Researcher: The target is a DUF1871 family protein from Alphaproteobacteria: MTSAGDRAKAGFEKVRAILHTDWDPIGCGVPLDEYDSYAWPVLALLHRKAERGEVETYLRWAADEAMSSPVPPSRLSAALDKLMMLDLA

The starting nanobody, numbered sequentially like the target, is: QVQLVESGGGLVQAGGSLRLSCTASGYTFSIYRMAWYRQAPGKERELVAAILPRGTTKYADSVKGRFTISRDNTKNTVSLQMDSLKPEDTAVYYCNAKSYDVPGMRDYDFWGQGTQVTVSS

Predicted starting complex, target first:
């Protein structure tokens, strides 16, 4: 098995990819790392086994308030489905 | 306690330029999304420009190409360069900072006192 640091990096990269591909509030071909400021807090939530509603609340705030770029509910739900199914062990 | 202090407002003729500045105190500036909003009399406060922690910018359609938002994390300052000003840009301009505390599941939303910009024809 990889070290604890390698596991955290792998988990971060999985979250980063989902946020970029499925959530993507800005759109317009932003860089893969555009949402890293949000990916770390999401990873922390997932590691502490936060409920779907807590992750949804954070992502809704990030899109609506921080980025002023609301994400359609169906797209947010699809991104949440993937995030909540991640195996971060 | 987080405080935002705006400066640089004033009276300018149409076609002129102004540079607004907002200096932040009492927090880690680099984690915040910074923005400028404006409010003209009788109108709702509207987003003018935002700059994300990683530097990506967003502008209202009415100011694209004329206004430029920038930030200097070493000086805890966000600036708005306003060129080709029009009478329609007359408003009180407010500095805004937003962040989210994930451990506490709480957002933070800080506003400056505002600075008047008046554009005469």
């Amino acid at each position: 098995m990889t070290s604890a640091g390698d596991r955290a990096k792998a988990g971060f990269e999985k979250v980063r990819a989902i946020l970029h591909t499925d959530w993507d509030p800005i759109g317009c071909g932003v860089p893969l790392d555009e949402y890293d400021s949000y990916a770390w807090p999401v990873l922390a939530l997932l590691h502490r086994k936060a409920e779907r509603g807590e992750v949804e609340t954070y992502l809704r705030w990030a899109a609506d308030e921080a980025m002023s770029s609301p994400v359609p509910p169906s797209r947010l739900s699809a991104a949440l489905d993937k995030l909540m199914m991640l195996d971060l062990a | 306690q987080v405080q935002l202090v705006e400066s640089g407002g004033g009276l300018v003729q149409a076609g002129g330029s102004l540079r607004l500045s907002c200096t932040a105190s009492g927090y880690t500036f680099s984690i915040y999304r910074m923005a400028w909003y404006r409010q003209a009399p009788g109108k709702e406060r509207e987003l003018v420009a935002a700059i994300l922690p990683r530097g990506t910018t967003k502008y209202a359609d009415s100011v694209k190409g004329r206004f430029t938002i920038s930030r200097d994390n070493t000086k805890n300052t966000v600036s708005l360069q306003m060129d080709s000003l029009k009478p329609e840009d007359t408003a009180v301009y407010y500095c805004n900072a937003k962040s989210y505390d994930v451990p506490g599941m709480r957002d933070y939303d800080f506003w400056g006192q505002g600075t008047q910009v008046t554009v005469s024809s």

Modeller: All structures and outcomes here are computed predictions, not experimental measurements.

Researcher: The first candidate has Ser99Gly in the binder's CDR3, where serine grazes target Trp61. What's the binding verdict?

Modeller: No real change is predicted. Glycine also grazes Trp61, so the hydroxyl seems dispensable. The starting design remains the template.

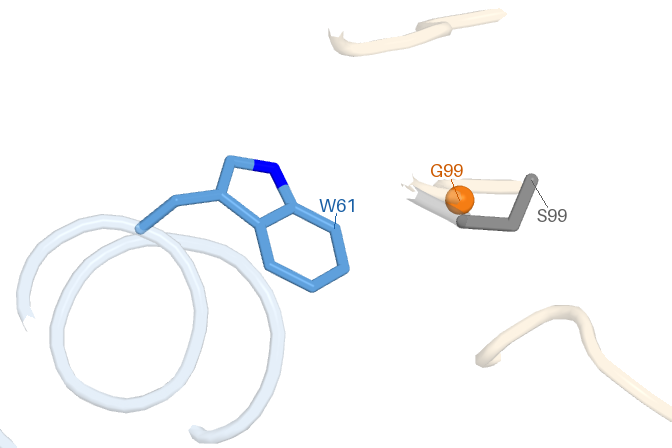
Ser99Gly beside target Trp61, with the old side chain gray, the new orange and target residues blue. These views use one predicted model apiece and draw its polar contacts as dashes; only those that persist from model to model count as bonds in the text.

Researcher: Next come Pro53Met in CDR2 and Tyr100Pro in CDR3. The proline brushes target Ser37 and Tyr38, while the tyrosine rests against target Tyr58 and Trp61. Do they reduce binding?

Modeller: Yes, predicted binding falls sharply, and no reliable pose emerges. Losing aromatic packing or altering either loop's shape could be responsible.

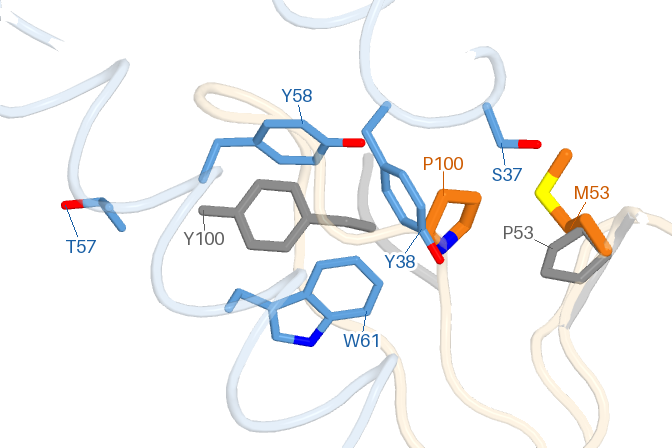
Pro53Met and Tyr100Pro on the template's pose, with target Ser37, Tyr38, Tyr58 and Trp61.

Researcher: Now Pro53Met joins Thr56Tyr, replacing a CDR2 threonine that hydrogen-bonds to target Glu34. Does this retain, exceed or fall short of the template's binding?

Modeller: It is predicted to fall far short, with its placement uncertain. Both Pro53Met candidates fare badly, but neither isolates that mutation.

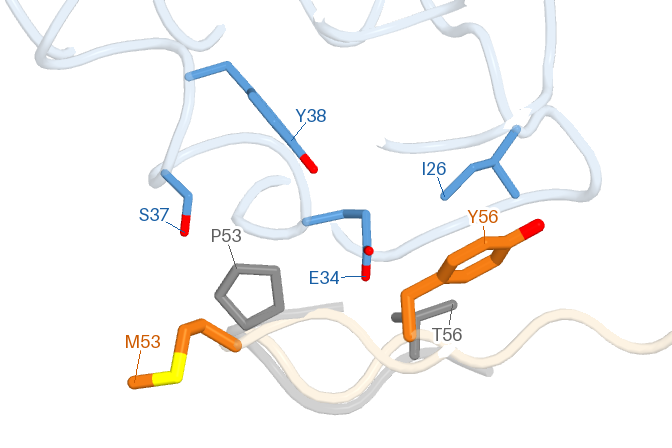
Thr56Tyr and Pro53Met on the template's pose, with target Ile26, Glu34, Ser37 and Tyr38.

Researcher: Take Arg33Ala with Thr56Ile. Binder Arg33, in CDR1, hydrogen-bonds to the backbone of target Glu65 and Ala66. Is the effect on affinity positive, negative or null?

Modeller: Strongly negative in the prediction, with no dependable pose. Neither new side chain can hydrogen-bond, so two polar attachments are probably lost together.

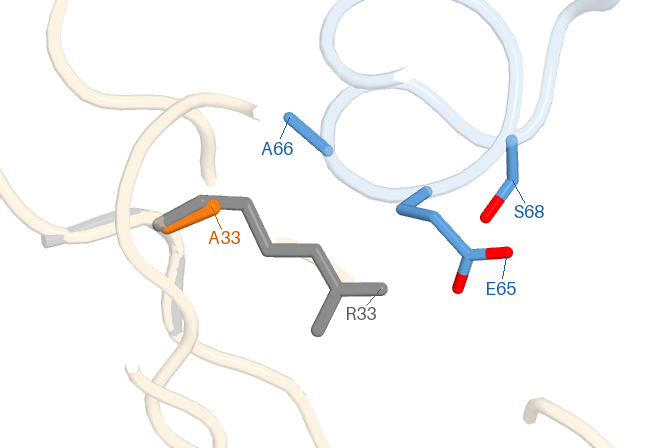
Arg33Ala on the template's pose, with target Glu65, Ala66 and Ser68.

Researcher: Which way does affinity shift with Arg33Trp, Thr56Lys and Asp107Phe? The aspartate, in CDR3, lies against target Trp61.

Modeller: Steeply downward, by prediction, and the complex is poorly defined. Tryptophan may be unable to reproduce arginine's backbone bonds, though the other mutations could contribute.

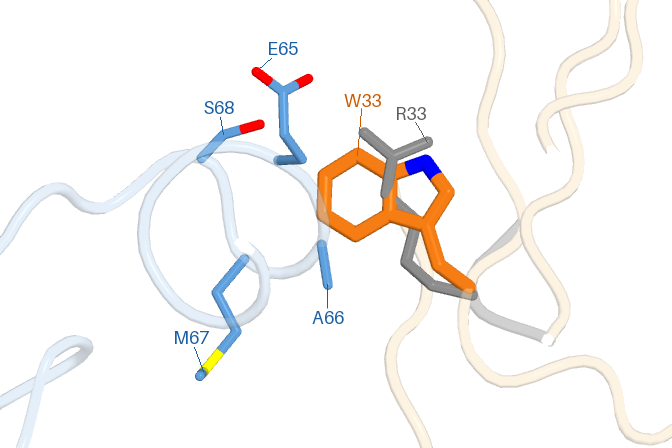
Arg33Trp on the template's pose, with target residues Glu65 to Ser68.

Researcher: What's the verdict on Arg33Trp, Thr56Gly and Pro103Gly? That CDR3 proline's backbone hydrogen-bonds to target Arg48.

Modeller: Much weaker predicted binding, without a trustworthy pose. Besides losing the arginine, this candidate gains two glycines that may loosen its loops.

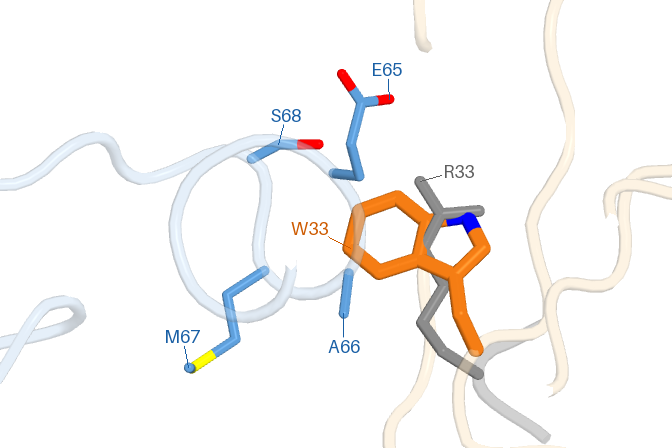
Arg33Trp overlaid on the template's pose, beside target Glu65, Ala66, Met67 and Ser68.

Researcher: Do Lys98Asn and Pro103Trp reduce binding? Binder Lys98, in CDR3, forms a salt bridge with target Glu65.

Modeller: Yes, the expected loss is large, and the binder finds no clear position. Asparagine removes the charge, and tryptophan might crowd the neighboring target helix.

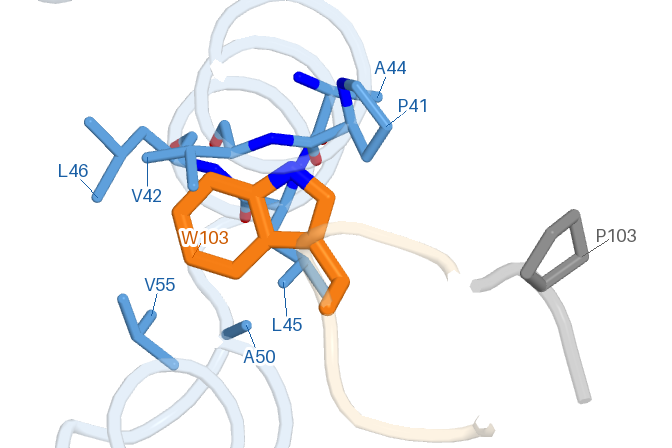
Pro103Trp on the template's pose, with target Pro41, Ala44, Leu45 and Leu46.

Researcher: How does Lys98Phe alone, replacing that same partner of Glu65, compare with the template?

Modeller: Its predicted binding falls far short, again with no convincing pose. This single mutation suggests that the target's carboxylate needs a positive partner here, or cannot accommodate a bulky ring.

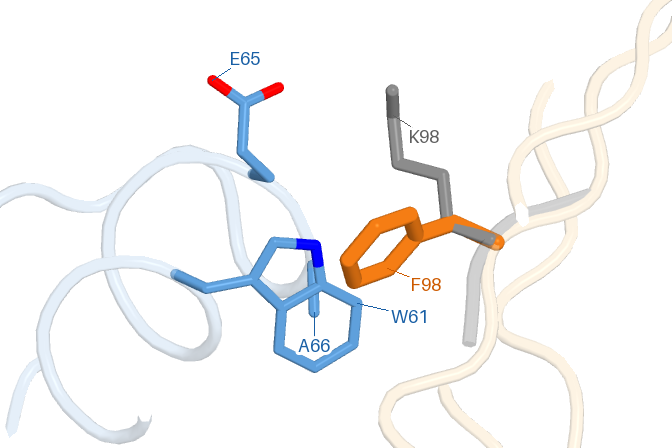
Lys98Phe on the template's pose, with target Trp61, Glu65 and Ala66.

Researcher: Consider Tyr100Phe with Asp107Glu. Both original residues touch target Trp61, and the tyrosine also meets target Tyr58. What is the effect on affinity?

Modeller: Positive, as modelled, so this becomes the template. Phe100 keeps both aromatic contacts and adds target Thr57, while Glu107 still lies against Trp61. A less polar ring may suit this patch, but the longer acid could also help.

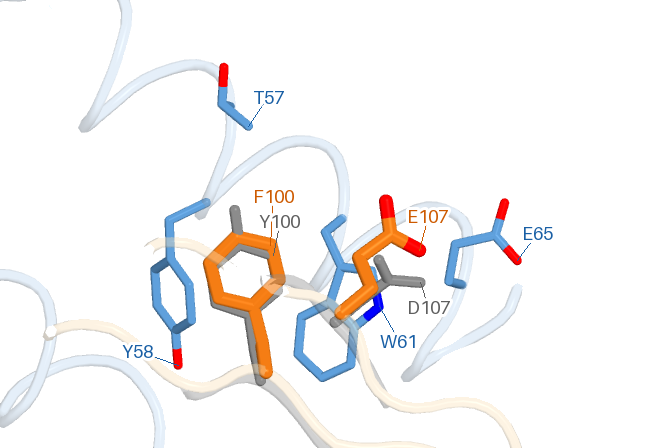
Tyr100Phe and Asp107Glu with target Thr57, Tyr58, Trp61 and Glu65.

Researcher: Which way does Thr56Arg move affinity, given threonine's hydrogen bond to target Glu34?

Modeller: Predicted affinity rises, and the mutation is carried forward. Arg56 forms a salt bridge with Glu34 and leans on target Ile26, so charge and reach probably both help. The earlier lysine came with other mutations, leaving its own effect unknown.

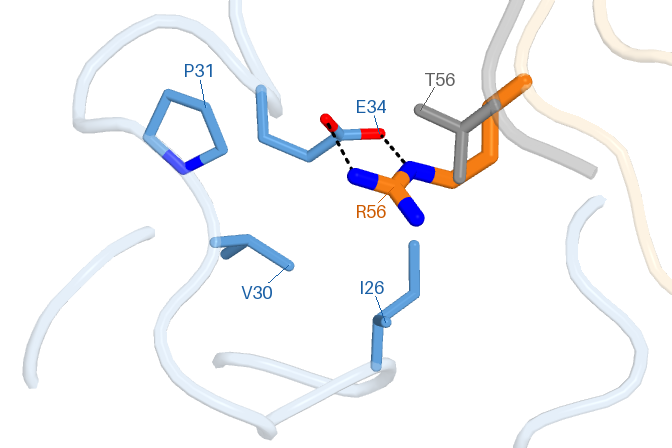
Thr56Arg with target Ile26, Val30, Pro31 and Glu34.

Researcher: What about Arg33Phe, Arg54Ala and Pro103Glu? Binder Arg54, in CDR2, pairs with target Asp33, and binder Arg33 now also hydrogen-bonds to target Ser68.

Modeller: The verdict is far weaker predicted binding, with an unresolved pose. Removing two positive charges and adding a negative one plausibly suits this largely acidic site poorly.

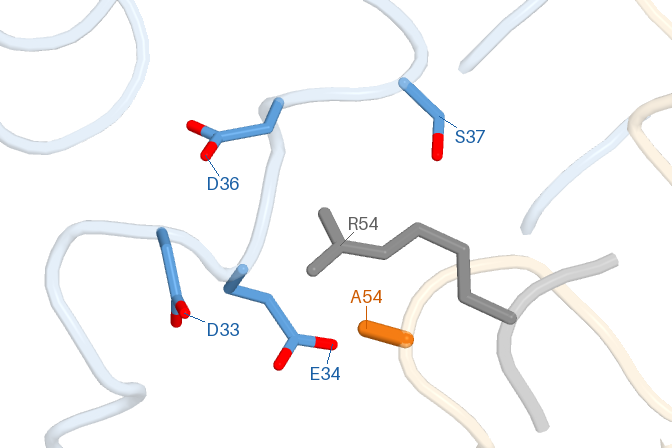
Arg54Ala with target Asp33, Glu34, Asp36 and Ser37.

Researcher: Do Arg54Gly, Arg56Gln and Lys58Arg reduce binding? The arginines pair with target Asp33 and Glu34, and the CDR2 lysine hydrogen-bonds to target Ser68 and Ser69.

Modeller: Yes, greatly, in a prediction that yields no firm pose. Both CDR2 salt bridges are removed, which may outweigh anything the conservative change at 58 does.

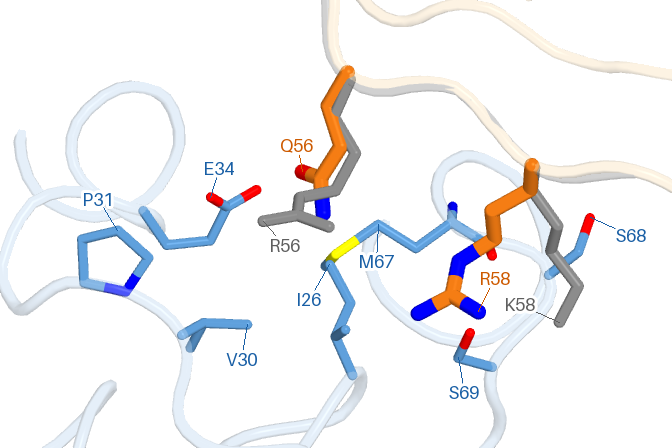
Arg56Gln and Lys58Arg on the template's pose, with target Ile26, Glu34, Ser68 and Ser69.

Researcher: Does Lys58Ala with Phe100Val match the template? These replace the partners of the target's two serines and of its Thr57, Tyr58 and Trp61 patch.

Modeller: Computed binding falls well short, and the docking is uncertain. Alanine lacks lysine's hydrogen-bonding tip and valine covers less surface than a ring, so either could be responsible.

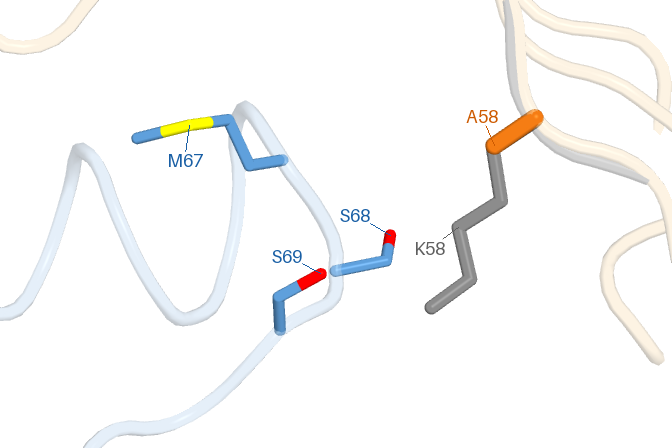
Lys58Ala on the template's pose, with target Met67, Ser68 and Ser69.

Researcher: What is the effect of Ser99Phe, Pro103Ser and Gly104Tyr in CDR3? The serine grazes target Trp61, the proline's backbone bonds to target Arg48, and the glycine has no lasting contact.

Modeller: Positive for predicted affinity, and all three enter the template. Phe99 only brushes Trp61, Ser103 only brushes Arg48, and Tyr104 makes no consistent contact. The contacts don't explain the gain, though loop shape might.

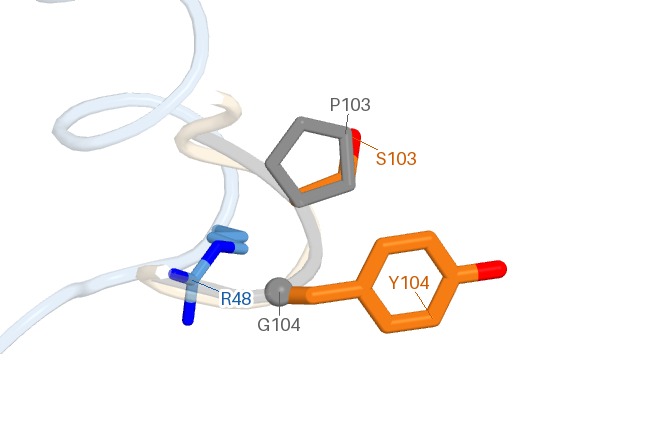
Pro103Ser and Gly104Tyr with target Arg48.

Researcher: Which way does Phe99Leu shift affinity, starting from that light touch on target Trp61?

Modeller: Downward in the prediction, so phenylalanine stays. Leucine touches Trp61 just as lightly, leaving the drop unexplained.

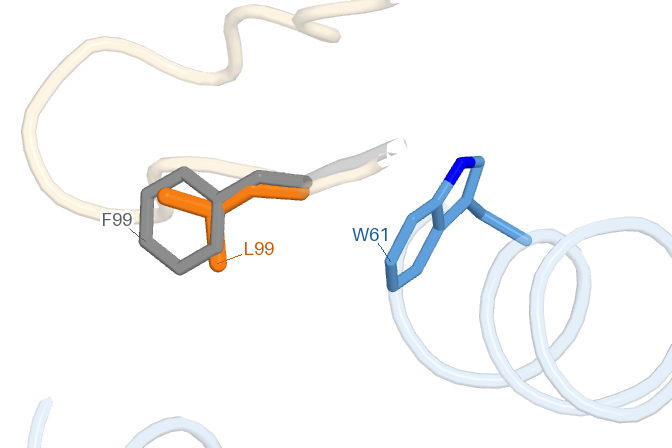
Phe99Leu beside target Trp61.

Researcher: What's the verdict on Arg54Ala with Thr57Ala in CDR2? The arginine bridges to target Asp33, while binder Thr57 has no regular target contact.

Modeller: Predicted binding is about the same, and the template stands. Ala54 settles against target Glu34, binder Pro53 against target Ser37, and binder Lys58 bonds to target Met67's backbone. These may offset the lost salt bridge and binder Arg33's lost bonds to target Glu65 and Ser68.

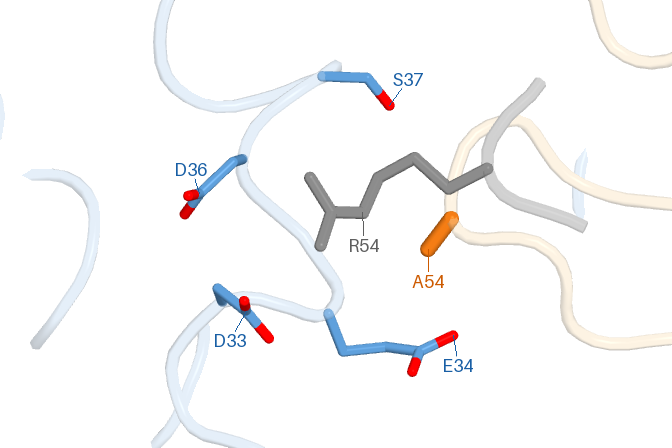
Arg54Ala beside target Asp33, Glu34, Asp36 and Ser37.

Researcher: Do Arg54Ala, Thr57Ala and Phe99Gly together reduce binding, with the ring beside target Trp61 also gone?

Modeller: No, predicted binding holds, and the template is unchanged. Binder Ala54 and Pro53 make the same new contacts, and Gly99 grazes Trp61, while binder Arg33 loses its bonds to target Glu65, Ala66 and Ser68. Glycine is tolerated here although leucine alone is not, so size offers no simple rule at 99.

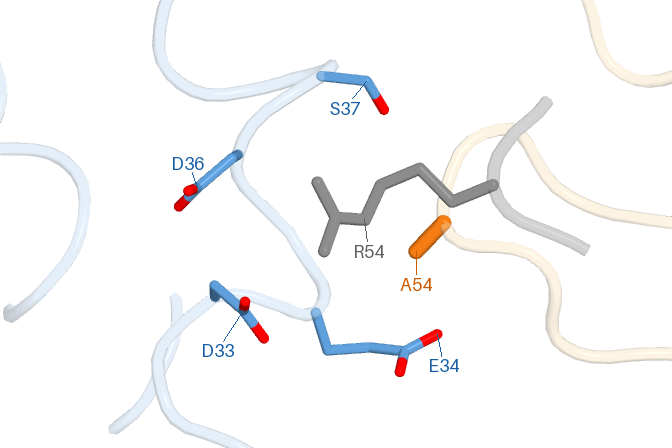
Arg54Ala near target Asp33, Glu34, Asp36 and Ser37.

Researcher: Which design is best overall?

Modeller: The one carrying Thr56Arg, Ser99Phe, Tyr100Phe, Pro103Ser, Gly104Tyr and Asp107Glu. It is predicted to bind far better than the start, with a confidently modelled interface: QVQLVESGGGLVQAGGSLRLSCTASGYTFSIYRMAWYRQAPGKERELVAAILPRGRTKYADSVKGRFTISRDNTKNTVSLQMDSLKPEDTAVYYCNAKFFDVSYMREYDFWGQGTQVTVSS

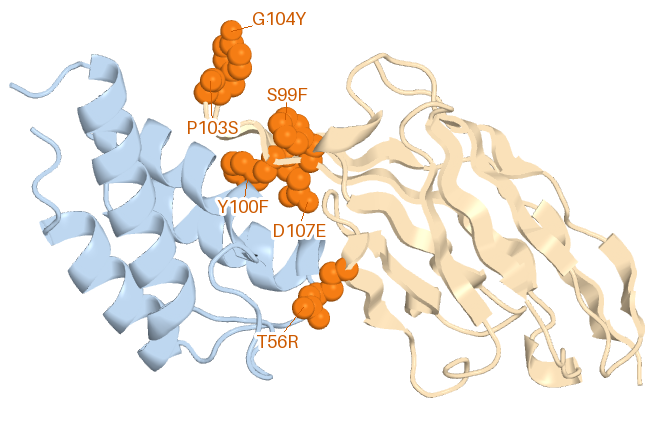
The final complex, with the target pale blue, the binder pale orange and mutated side chains as orange spheres.

Researcher: What does this target want from a binder?

Modeller: The predictions favor positive side chains facing its acids, especially binder Lys98 at target Glu65 and Arg56 at target Glu34, both supported by single mutations. Arg54's bridge to target Asp33 appears replaceable.

They also favor hydrogen-bond donors, binder Arg33 and Lys58, along the target's Glu65 to Ser68 stretch. Every replacement of these fares badly, though always alongside other mutations.

For packing, they favor an aromatic ring at binder position 100 against target Thr57, Tyr58 and Trp61, with Glu107 hydrogen-bonding to Trp61 despite the like charge of nearby Glu65. Three unvaried nonpolar binder residues complete the interface: Leu52 on target Met67, Val102 on target Pro41, Leu45 and Tyr58, and Met105 on target Glu54 and Thr57.

The predictions argue against phenylalanine at 98, leucine at 99 and stripping several polar contacts at once, and more tentatively against methionine at 53 or losing the ring at 100.